Shaping a minibinder against a histone H4 lysine 20 methyltransferase

The surface this binder covers on the [histone H4]-lysine(20) N-methyltransferase combines a helical stretch with neighbouring strands and loops. All structures and binding effects described here are computed, not measured.

Target sequence: KSGRRAARKPEPKKMENKASNNRKVTDYYPIRRSNRKTKSELKNEEHKFIDELIKTGVEEGMQGKGRGIFAIDGFRKGDFVVEYHGDLLELAEAKTREAQYAQDPDTGCYMYYFQYQSKTYCVDATRESSRLGRLINHSKNGNCHTRLHPIDGTPHLILVASRDIAAEEELLYDYGDRSKASVLAHPWLKH

Starting binder, 65 residues: MITKEEVELIKTPEGREKLQEENPYAHAIAKKLSSFSDEDFEKAAEKYKDSETLQMVMNALRGLR

Structure prediction before any mutation:
């Protein structure tokens, strides 16, 4: 729970699109052993499809002195925008990686902690990849919010539009959303 | 990732709103595919022909196009 950073960026323009499917049957569809896909391999292939198919909705850009992500066509309120994608870790491994990253002062903070089914997890997006969600910046008046979305029992951290977003607008969310999710998972009261 | 029940949601505006809430990934896939020109839609159908998930979504979308 917690490394945080705040950032702000100016905005561009907007656009929009729509339209879905179902998969439980393939868990039971056998094929040749050399071509047989495990449940894990099937899930990874579906994530790859989604990444390839929907990453065209956001693009990397520069805002001021920092990197950010921007809407290409725009989004309507409630739309999936991008996944905060990285390695999904449990708490012990996340702490080990934090210690490793602390040895290099040039390593940024891309570890997002959350609770799922009474366990602490972290999405570690520190390593550069083609996945752009890790580049989203902070604003108290952002246009996205995070949601925990389980896919086949595995938690995924996604960003959803909290209002309509124009094409070329920078995608931003309030890092306090992390704090709310973290606080709700702690044994405390008065809120 | 996408259930047959969720594919049925694609077919109506009310269903798509429910799908957005329940499975934003599936909604985003359908949204993107629905934005394609007919040419790009069929290119995607061939490119992803080995994905039962995308084929089910695309078949539902063909009924709307």
């Amino acid at each position: 729970k917690s490394g945080r950073r705040a950032a702000r960026k100016p905005e561009p323009k907007k656009m929009e699109n729509k339209a879905s499917n179902n998969r439980k049957v393939t868990d039971y569809y056998p094929i040749r052993r050399s071509n047989r896909k495990t449940k894990s391999e099937l899930k990874n292939e579906e994530h790859k499809f989604i990444d390839e198919l929907i990453k065209t909705g956001v693009e990397e850009g520069m805002q001021g002195k920092g990197r950010g992500i921007f809407a290409i066509d725009g989004f309507r309120k409630g739309d999936f925008v991008v996944e905060y994608h990285g390695d999904l870790l449990e708490l012990a491994e996340a702490k080990t990686r934090e210690a490793q990253y602390a040895q290099d002062p040039d390593t940024g903070c891309y570890m997002y902690y959350f609770q799922y089914q009474s366990k602490t997890y972290c999405v570690d997006a520190t390593r550069e990849s083609s996945r752009l969600g890790r580049l989203i910046n902070h604003s108290k008046n952002g246009n996205c919010h995070t949601r925990l979305h389980p896919i086949d029992g595995t938690p995924h951290l996604i960003l959803v539009a909290s209002r309509d977003i124009a094409a070329e607008e920078e995608l931003l969310y309030d890092y306090g959303d992390r704090s709310k999710a973290s606080v709700l998972a702690h044994p405390w009261l008065k809120h | 990732m996408i259930t047959k029940e969720e594919v049925e949601l694609i077919k109506t505006p009310e269903g798509r709103e429910k799908l957005q809430e329940e499975n934003p990934y599936a909604h985003a896939i359908a949204k993107k595919l629905s934005s394609f020109s007919d040419e790009d839609f069929e290119k995607a159908a061939e490119k992803y022909k080995d994905s039962e998930t995308l084929q089910m979504v695309m078949n539902a979308l063909r009924g709307l196009r």

Every substitution is in the binder. Each mutant is compared with the parent, the best design up to that point, which stays in place unless a mutant improves on it.

Problem: What does Leu33 to Val do?

Solution: The predicted effect is neutral. Leu33, in the third helix, rests against target Leu53, which the shorter valine only grazes. The binder shifts and Glu22 gains a backbone hydrogen bond to target Arg147, perhaps compensating.

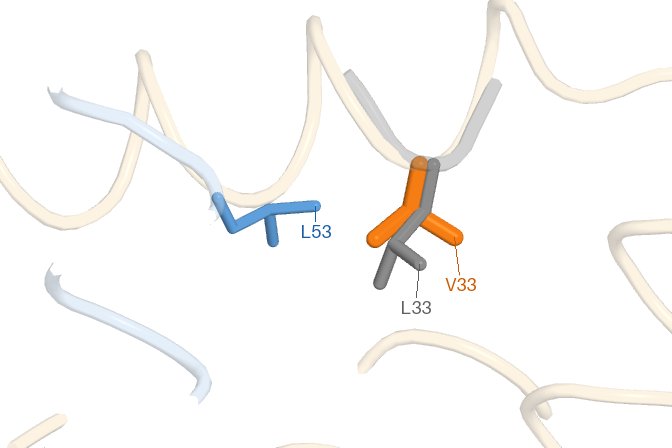
Leu33 to Val beside target Leu53, with the old side chain gray, the new one orange and target residues blue. Throughout, dashed lines are the polar contacts of just the one model drawn; the text follows the consensus of the predictions, so the two can differ.

Problem: How does Phe36 to Leu fare with Glu52 to Arg?

Solution: The modelled interface is about as good as before. Loop residue 36 loses its contact with target Leu53, and position 52 has no lasting partner either way. Backbone hydrogen bonds to target Asp152 and Arg147 appear as the binder moves, possibly offsetting the loss.

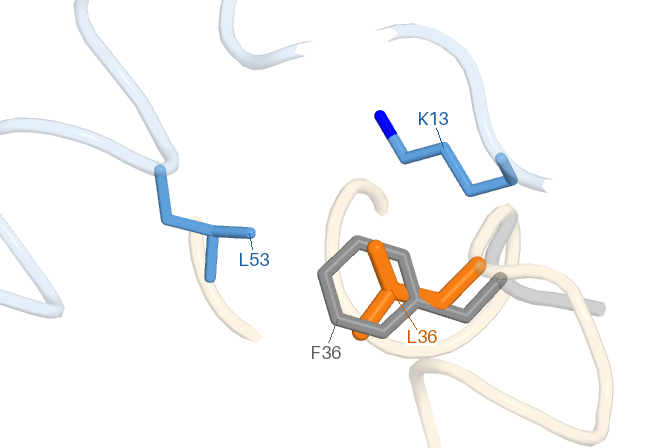
Phe36 to Leu, with target Lys13 and Leu53.

Problem: What follows from Val57 to Ile?

Solution: This mutant is more likely to bind, by the model, and becomes the parent. Neither side chain, in the fifth helix, touches the target consistently. The binder repositions and Asn23 loses its hydrogen bond to target His149, so the contacts leave the gain unexplained.

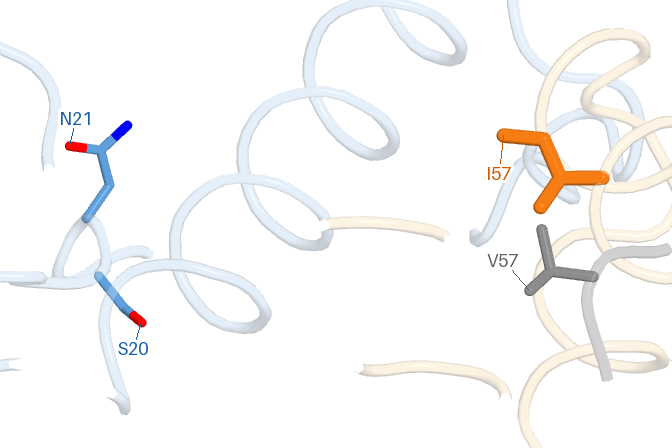
Val57 to Ile, with target Ser20 and Asn21.

Problem: What about Glu22 to Gln, Tyr25 to Ile and Ile29 to Leu together?

Solution: The prediction hardly moves. Gln22 preserves the backbone bond to target Arg147. In the third helix, Ile25 keeps target Phe80 and His149 and trades Ile50, Ile54 and Ile151 for Ile158, while Leu29 adds target Leu53. The hydrophobic contacts seem redistributed without net benefit.

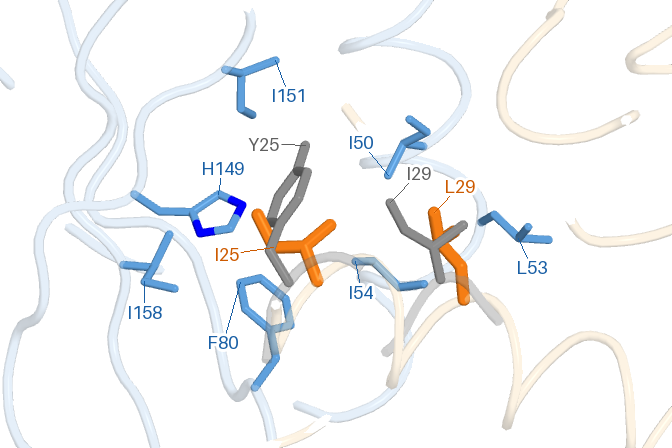
Tyr25 to Ile and Ile29 to Leu, with target Ile50, Leu53, Phe80 and His149.

Problem: How does the model treat Met1 to Gln with Gln20 to His?

Solution: The modelled interface improves, and both substitutions carry forward. Residue 1 moves from target Ile50 to Ile151. In the second helix, His20 retains glutamine's contacts with target Gly78 and Asp79 and adds hydrogen bonds to Arg76 and the Asp79 backbone. Binder Glu17 forms a salt bridge with Arg76, while Lys31 loses its bridge to Asp79. Histidine can donate and accept hydrogen bonds, which may suit this loop of mixed charge, though the credit is shared.

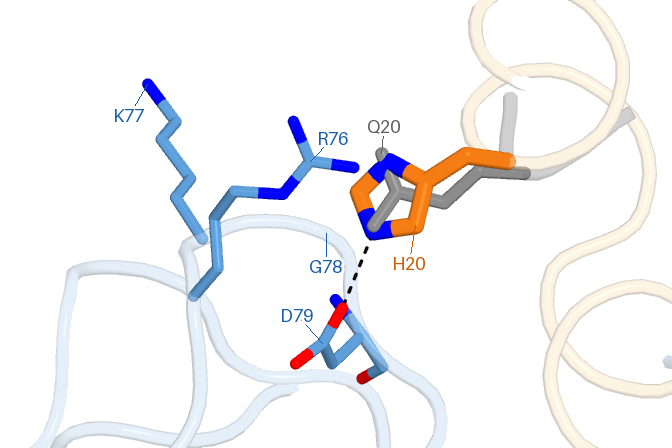
Gln20 to His, with target Arg76, Lys77, Gly78 and Asp79.

Problem: What happens with Gln1 to Met and Tyr48 to Trp?

Solution: The predicted effect is strongly negative. Trp48, in the fourth helix, spreads beyond target Phe49 onto Glu45 and Glu46, but Met1 has no stable partner. Binder Glu17 loses its bridge to target Arg76, and Tyr25 leaves target Ile50. The bulkier ring may disturb how the binder sits, although neither substitution is isolated.

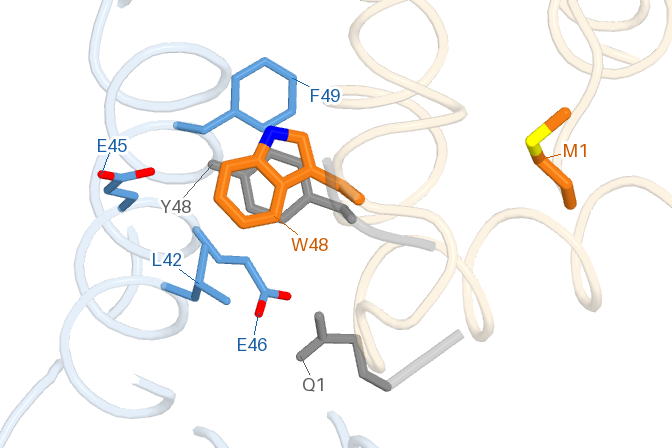
Tyr48 to Trp and Gln1 to Met, with target Leu42, Glu45, Glu46 and Phe49.

Problem: Where do Tyr25 to Glu, Thr53 to Glu and Leu54 to Ile lead?

Solution: The mutant is far less likely to bind, by the model, which cannot place it reliably. In the parent, Tyr25 lies in a largely hydrophobic patch around target Phe80, while Thr53 and Leu54 sit by target Glu46. Burying one carboxylate and putting another near an acid could both be costly.

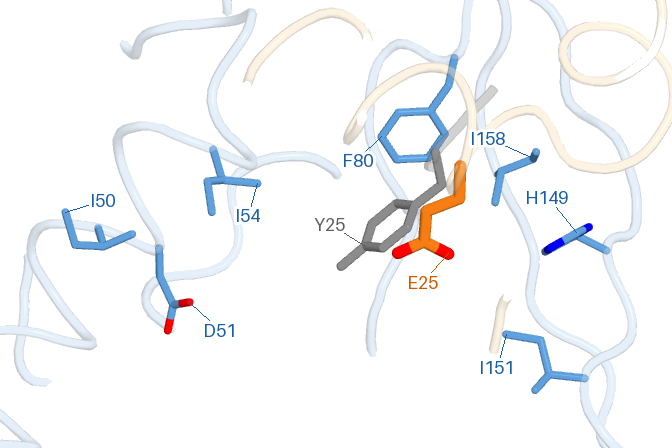
Tyr25 to Glu, with target Ile50, Phe80, His149 and Ile151.

Problem: And Tyr25 to His alone?

Solution: The modelled interface holds level. The smaller ring gives up target Ile50 and Ile151, keeps Ile54, Phe80 and Ile158, and hydrogen bonds to His149. That bond may make up for the reduced packing.

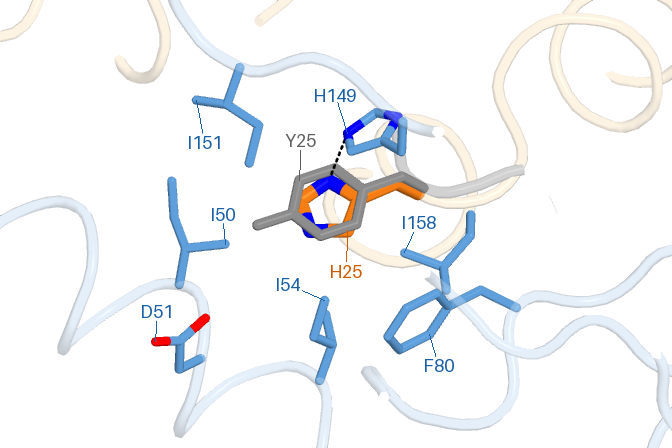
Tyr25 to His, with target Ile54, Phe80, His149 and Ile158.

Problem: What comes of Gln1 to Met with Ile29 to Val?

Solution: The predicted effect is positive, making this the parent. Met1 leaves target Ile151 and only brushes nearby residues, and Val29 swaps packing against target Ile50 for light contact with Ile50, Leu53 and Ile54. Binder Asp50 newly meets target Leu42, but the contacts give no clear explanation. Met1 is evidently tolerated here, which casts more suspicion on the earlier Trp48.

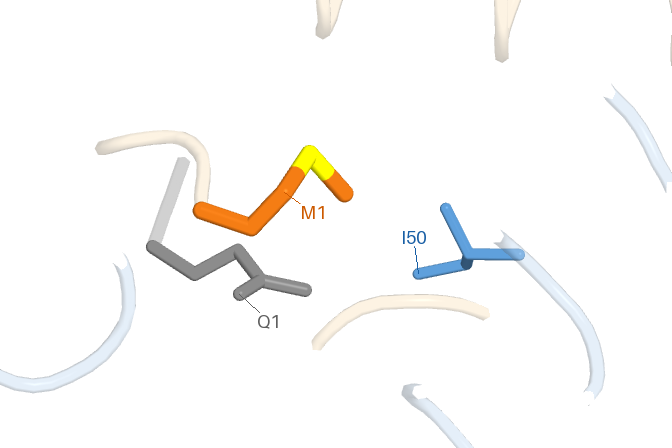
Gln1 to Met, with target Ile50.

Problem: What is the result of Tyr48 to Arg with Lys49 to Met?

Solution: The modelled interface deteriorates sharply. Arg48 loses tyrosine's contact with target Phe49, and loop position 49 stays unengaged. The binder shifts, making contacts through its last helix but losing others through Glu21, Leu33 and Phe36. Removing the aromatic pairing is a plausible cause, though not tested alone.

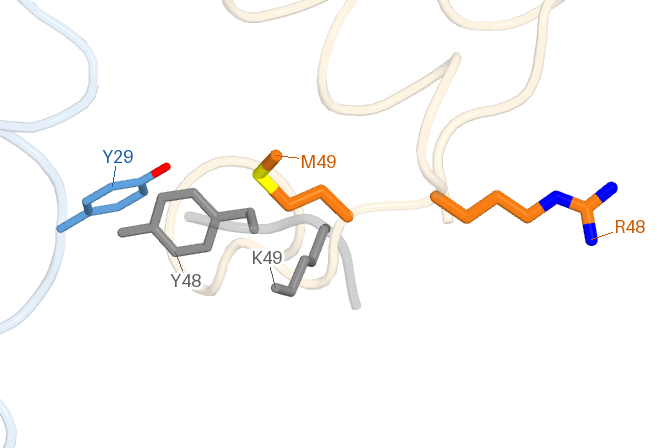
Tyr48 to Arg and Lys49 to Met, with target Tyr29.

Problem: How do Ala28 to Met, Ser51 to Val and Met56 to Gln perform?

Solution: By the model, binding becomes more likely, and all three enter the parent. Met28, in the third helix, reaches target Ile54 as well as Phe80, plausibly filling hydrophobic space that alanine leaves open. Loop residue Val51 packs against target Glu46 where serine made a hydrogen bond, and position 56 still has no regular partner. Binder Asn23 regains its bond to target His149. No single substitution can claim the gain.

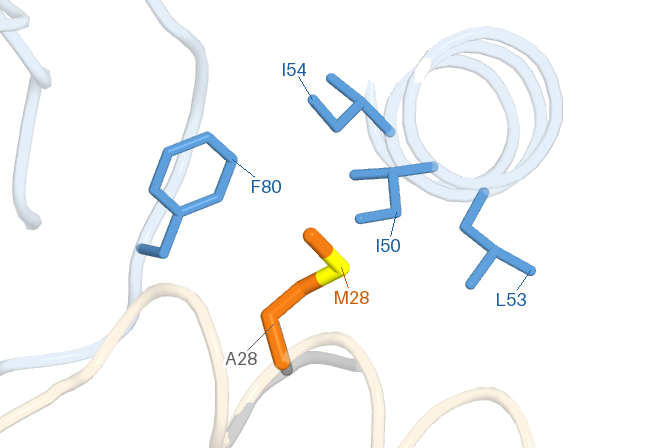
Ala28 to Met, with target Ile50, Leu53, Ile54 and Phe80.

Problem: What does Asp50 to Glu change?

Solution: The predicted effect is severely negative, with no trustworthy placement of the binder. Asp50 lies in a loop against target Leu42. Glutamate keeps the charge, so length or loop geometry probably matters, although that contact alone does not explain so large a drop.

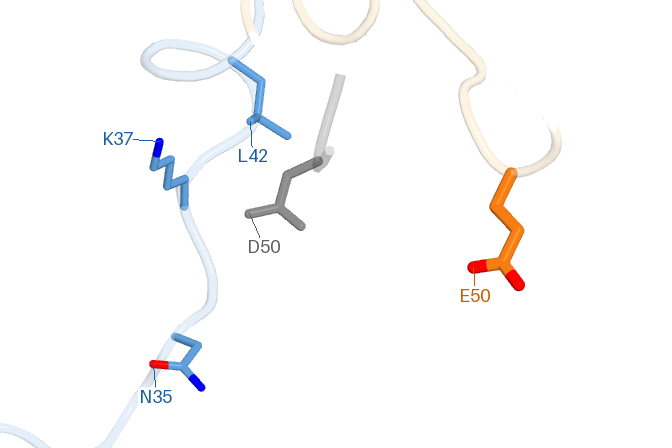
Asp50 to Glu, overlaid on the parent's pose, with target Asn35, Lys37 and Leu42.

Problem: How does His20 to Ser compare?

Solution: The modelled interface deteriorates. Serine merely skims target Gly78 and appears too short to reproduce the hydrogen bonds to Arg76 and Asp79. Binder Glu17 also loses its salt bridge, and Lys31 pairing again with Asp79 does not seem to repay this.

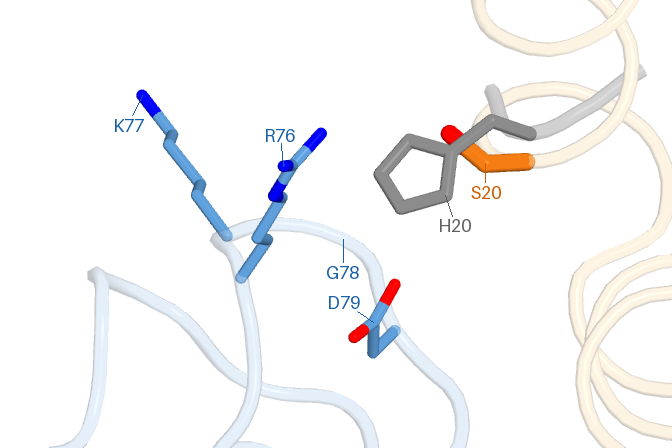
His20 to Ser, with target Arg76, Lys77, Gly78 and Asp79.

Problem: What of Glu21 to Ile, Leu33 to Phe and Asp50 to Gln?

Solution: Binding is much less likely, by the model, and the binder's position is uncertain. In the parent these residues meet target Arg147, Phe49 and Leu42, respectively. Given the glutamate result, replacing Asp50 could be enough, but the other substitutions may contribute.

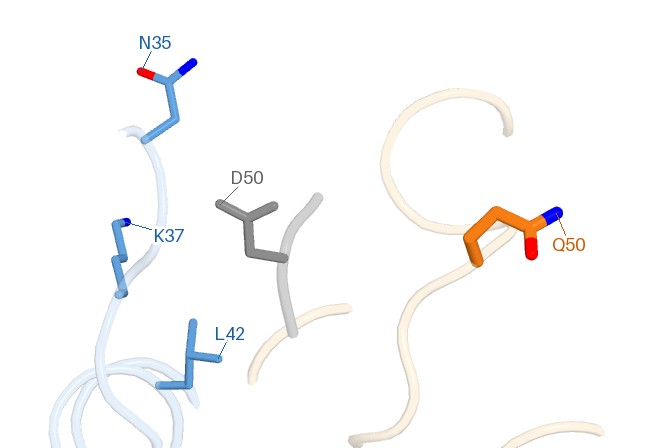
Asp50 to Gln, overlaid on the parent's pose, with target Asn35, Lys37 and Leu42.

Problem: What effect does Tyr25 to Trp have?

Solution: A large negative one is predicted, and no dependable complex emerges. Tyrosine fits among target Ile50, Phe80, His149 and Ile151. Since the smaller histidine and isoleucine are tolerated in earlier parents, the double ring is probably too bulky.

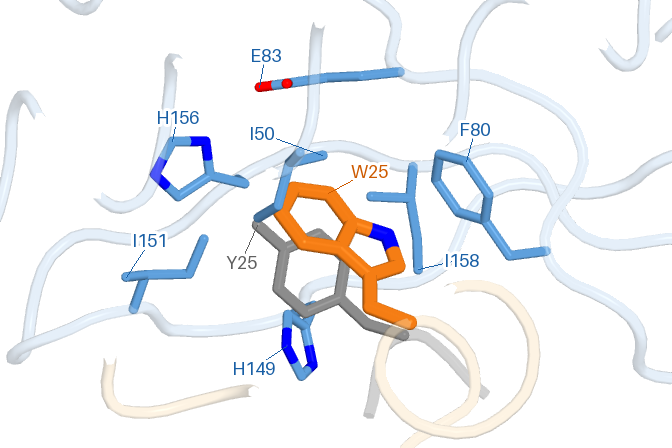
Tyr25 to Trp, with target Ile50, Phe80, His149 and Ile151.

Problem: How does His20 to Lys fare with Val51 to Ser?

Solution: The modelled interface deteriorates greatly. Lys20 forms a salt bridge with target Asp79 and bonds to the Lys77 backbone, but both it and binder Glu17 let go of Arg76, which may repel lysine. Ser51 restores a hydrogen bond to target Glu46 in place of packing. The Arg76 loss echoes the Ser20 mutant, though either substitution could contribute.

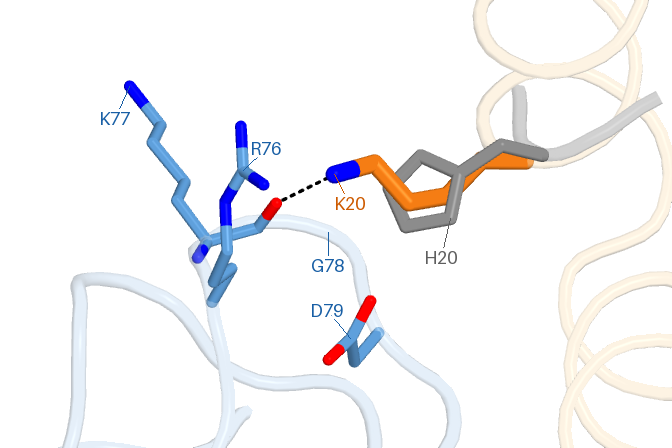
His20 to Lys, with target Arg76, Lys77, Gly78 and Asp79.

The best design overall carries Gln20 to His, Ala28 to Met, Ile29 to Val, Ser51 to Val, Met56 to Gln and Val57 to Ile. Its interface is confidently modelled, and it is predicted to be far more likely to bind than the starting binder.

Final sequence: MITKEEVELIKTPEGREKLHEENPYAHMVAKKLSSFSDEDFEKAAEKYKDVETLQQIMNALRGLR

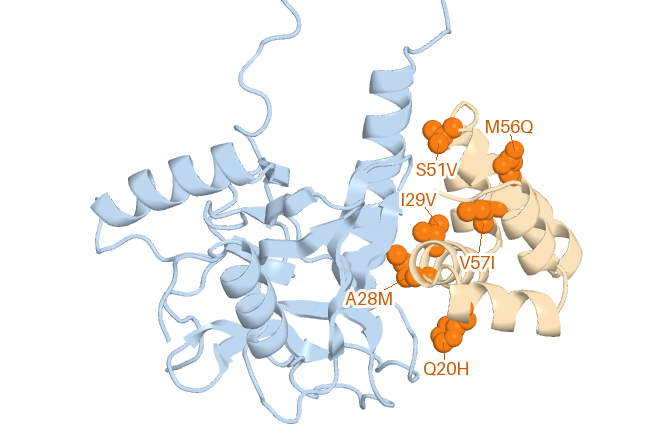
The whole final complex, with the target pale blue, the binder pale orange and side chains that differ from the start as orange spheres.

The predictions favor nonpolar cover for target Phe49, Ile50, Leu53, Ile54 and Phe80. Binder Pro24, Tyr25, Met28 and Val29 supply it at the centre, while Leu33, Phe36, Tyr48 and Leu54 gather around Phe49. Position 25 suits an uncharged side chain no larger than tyrosine. At the polar edge, the model prefers His20 bonding to target Arg76 and Asp79, with Glu17 also engaging Arg76, while binder residues 21 to 23 bond to target Arg147 and His149.

The predictions argue against Trp25, Ser20 and lengthening Asp50. Less certainly, since they come with other substitutions, they also discourage Glu25, Lys20 and replacing Tyr48 with tryptophan or arginine.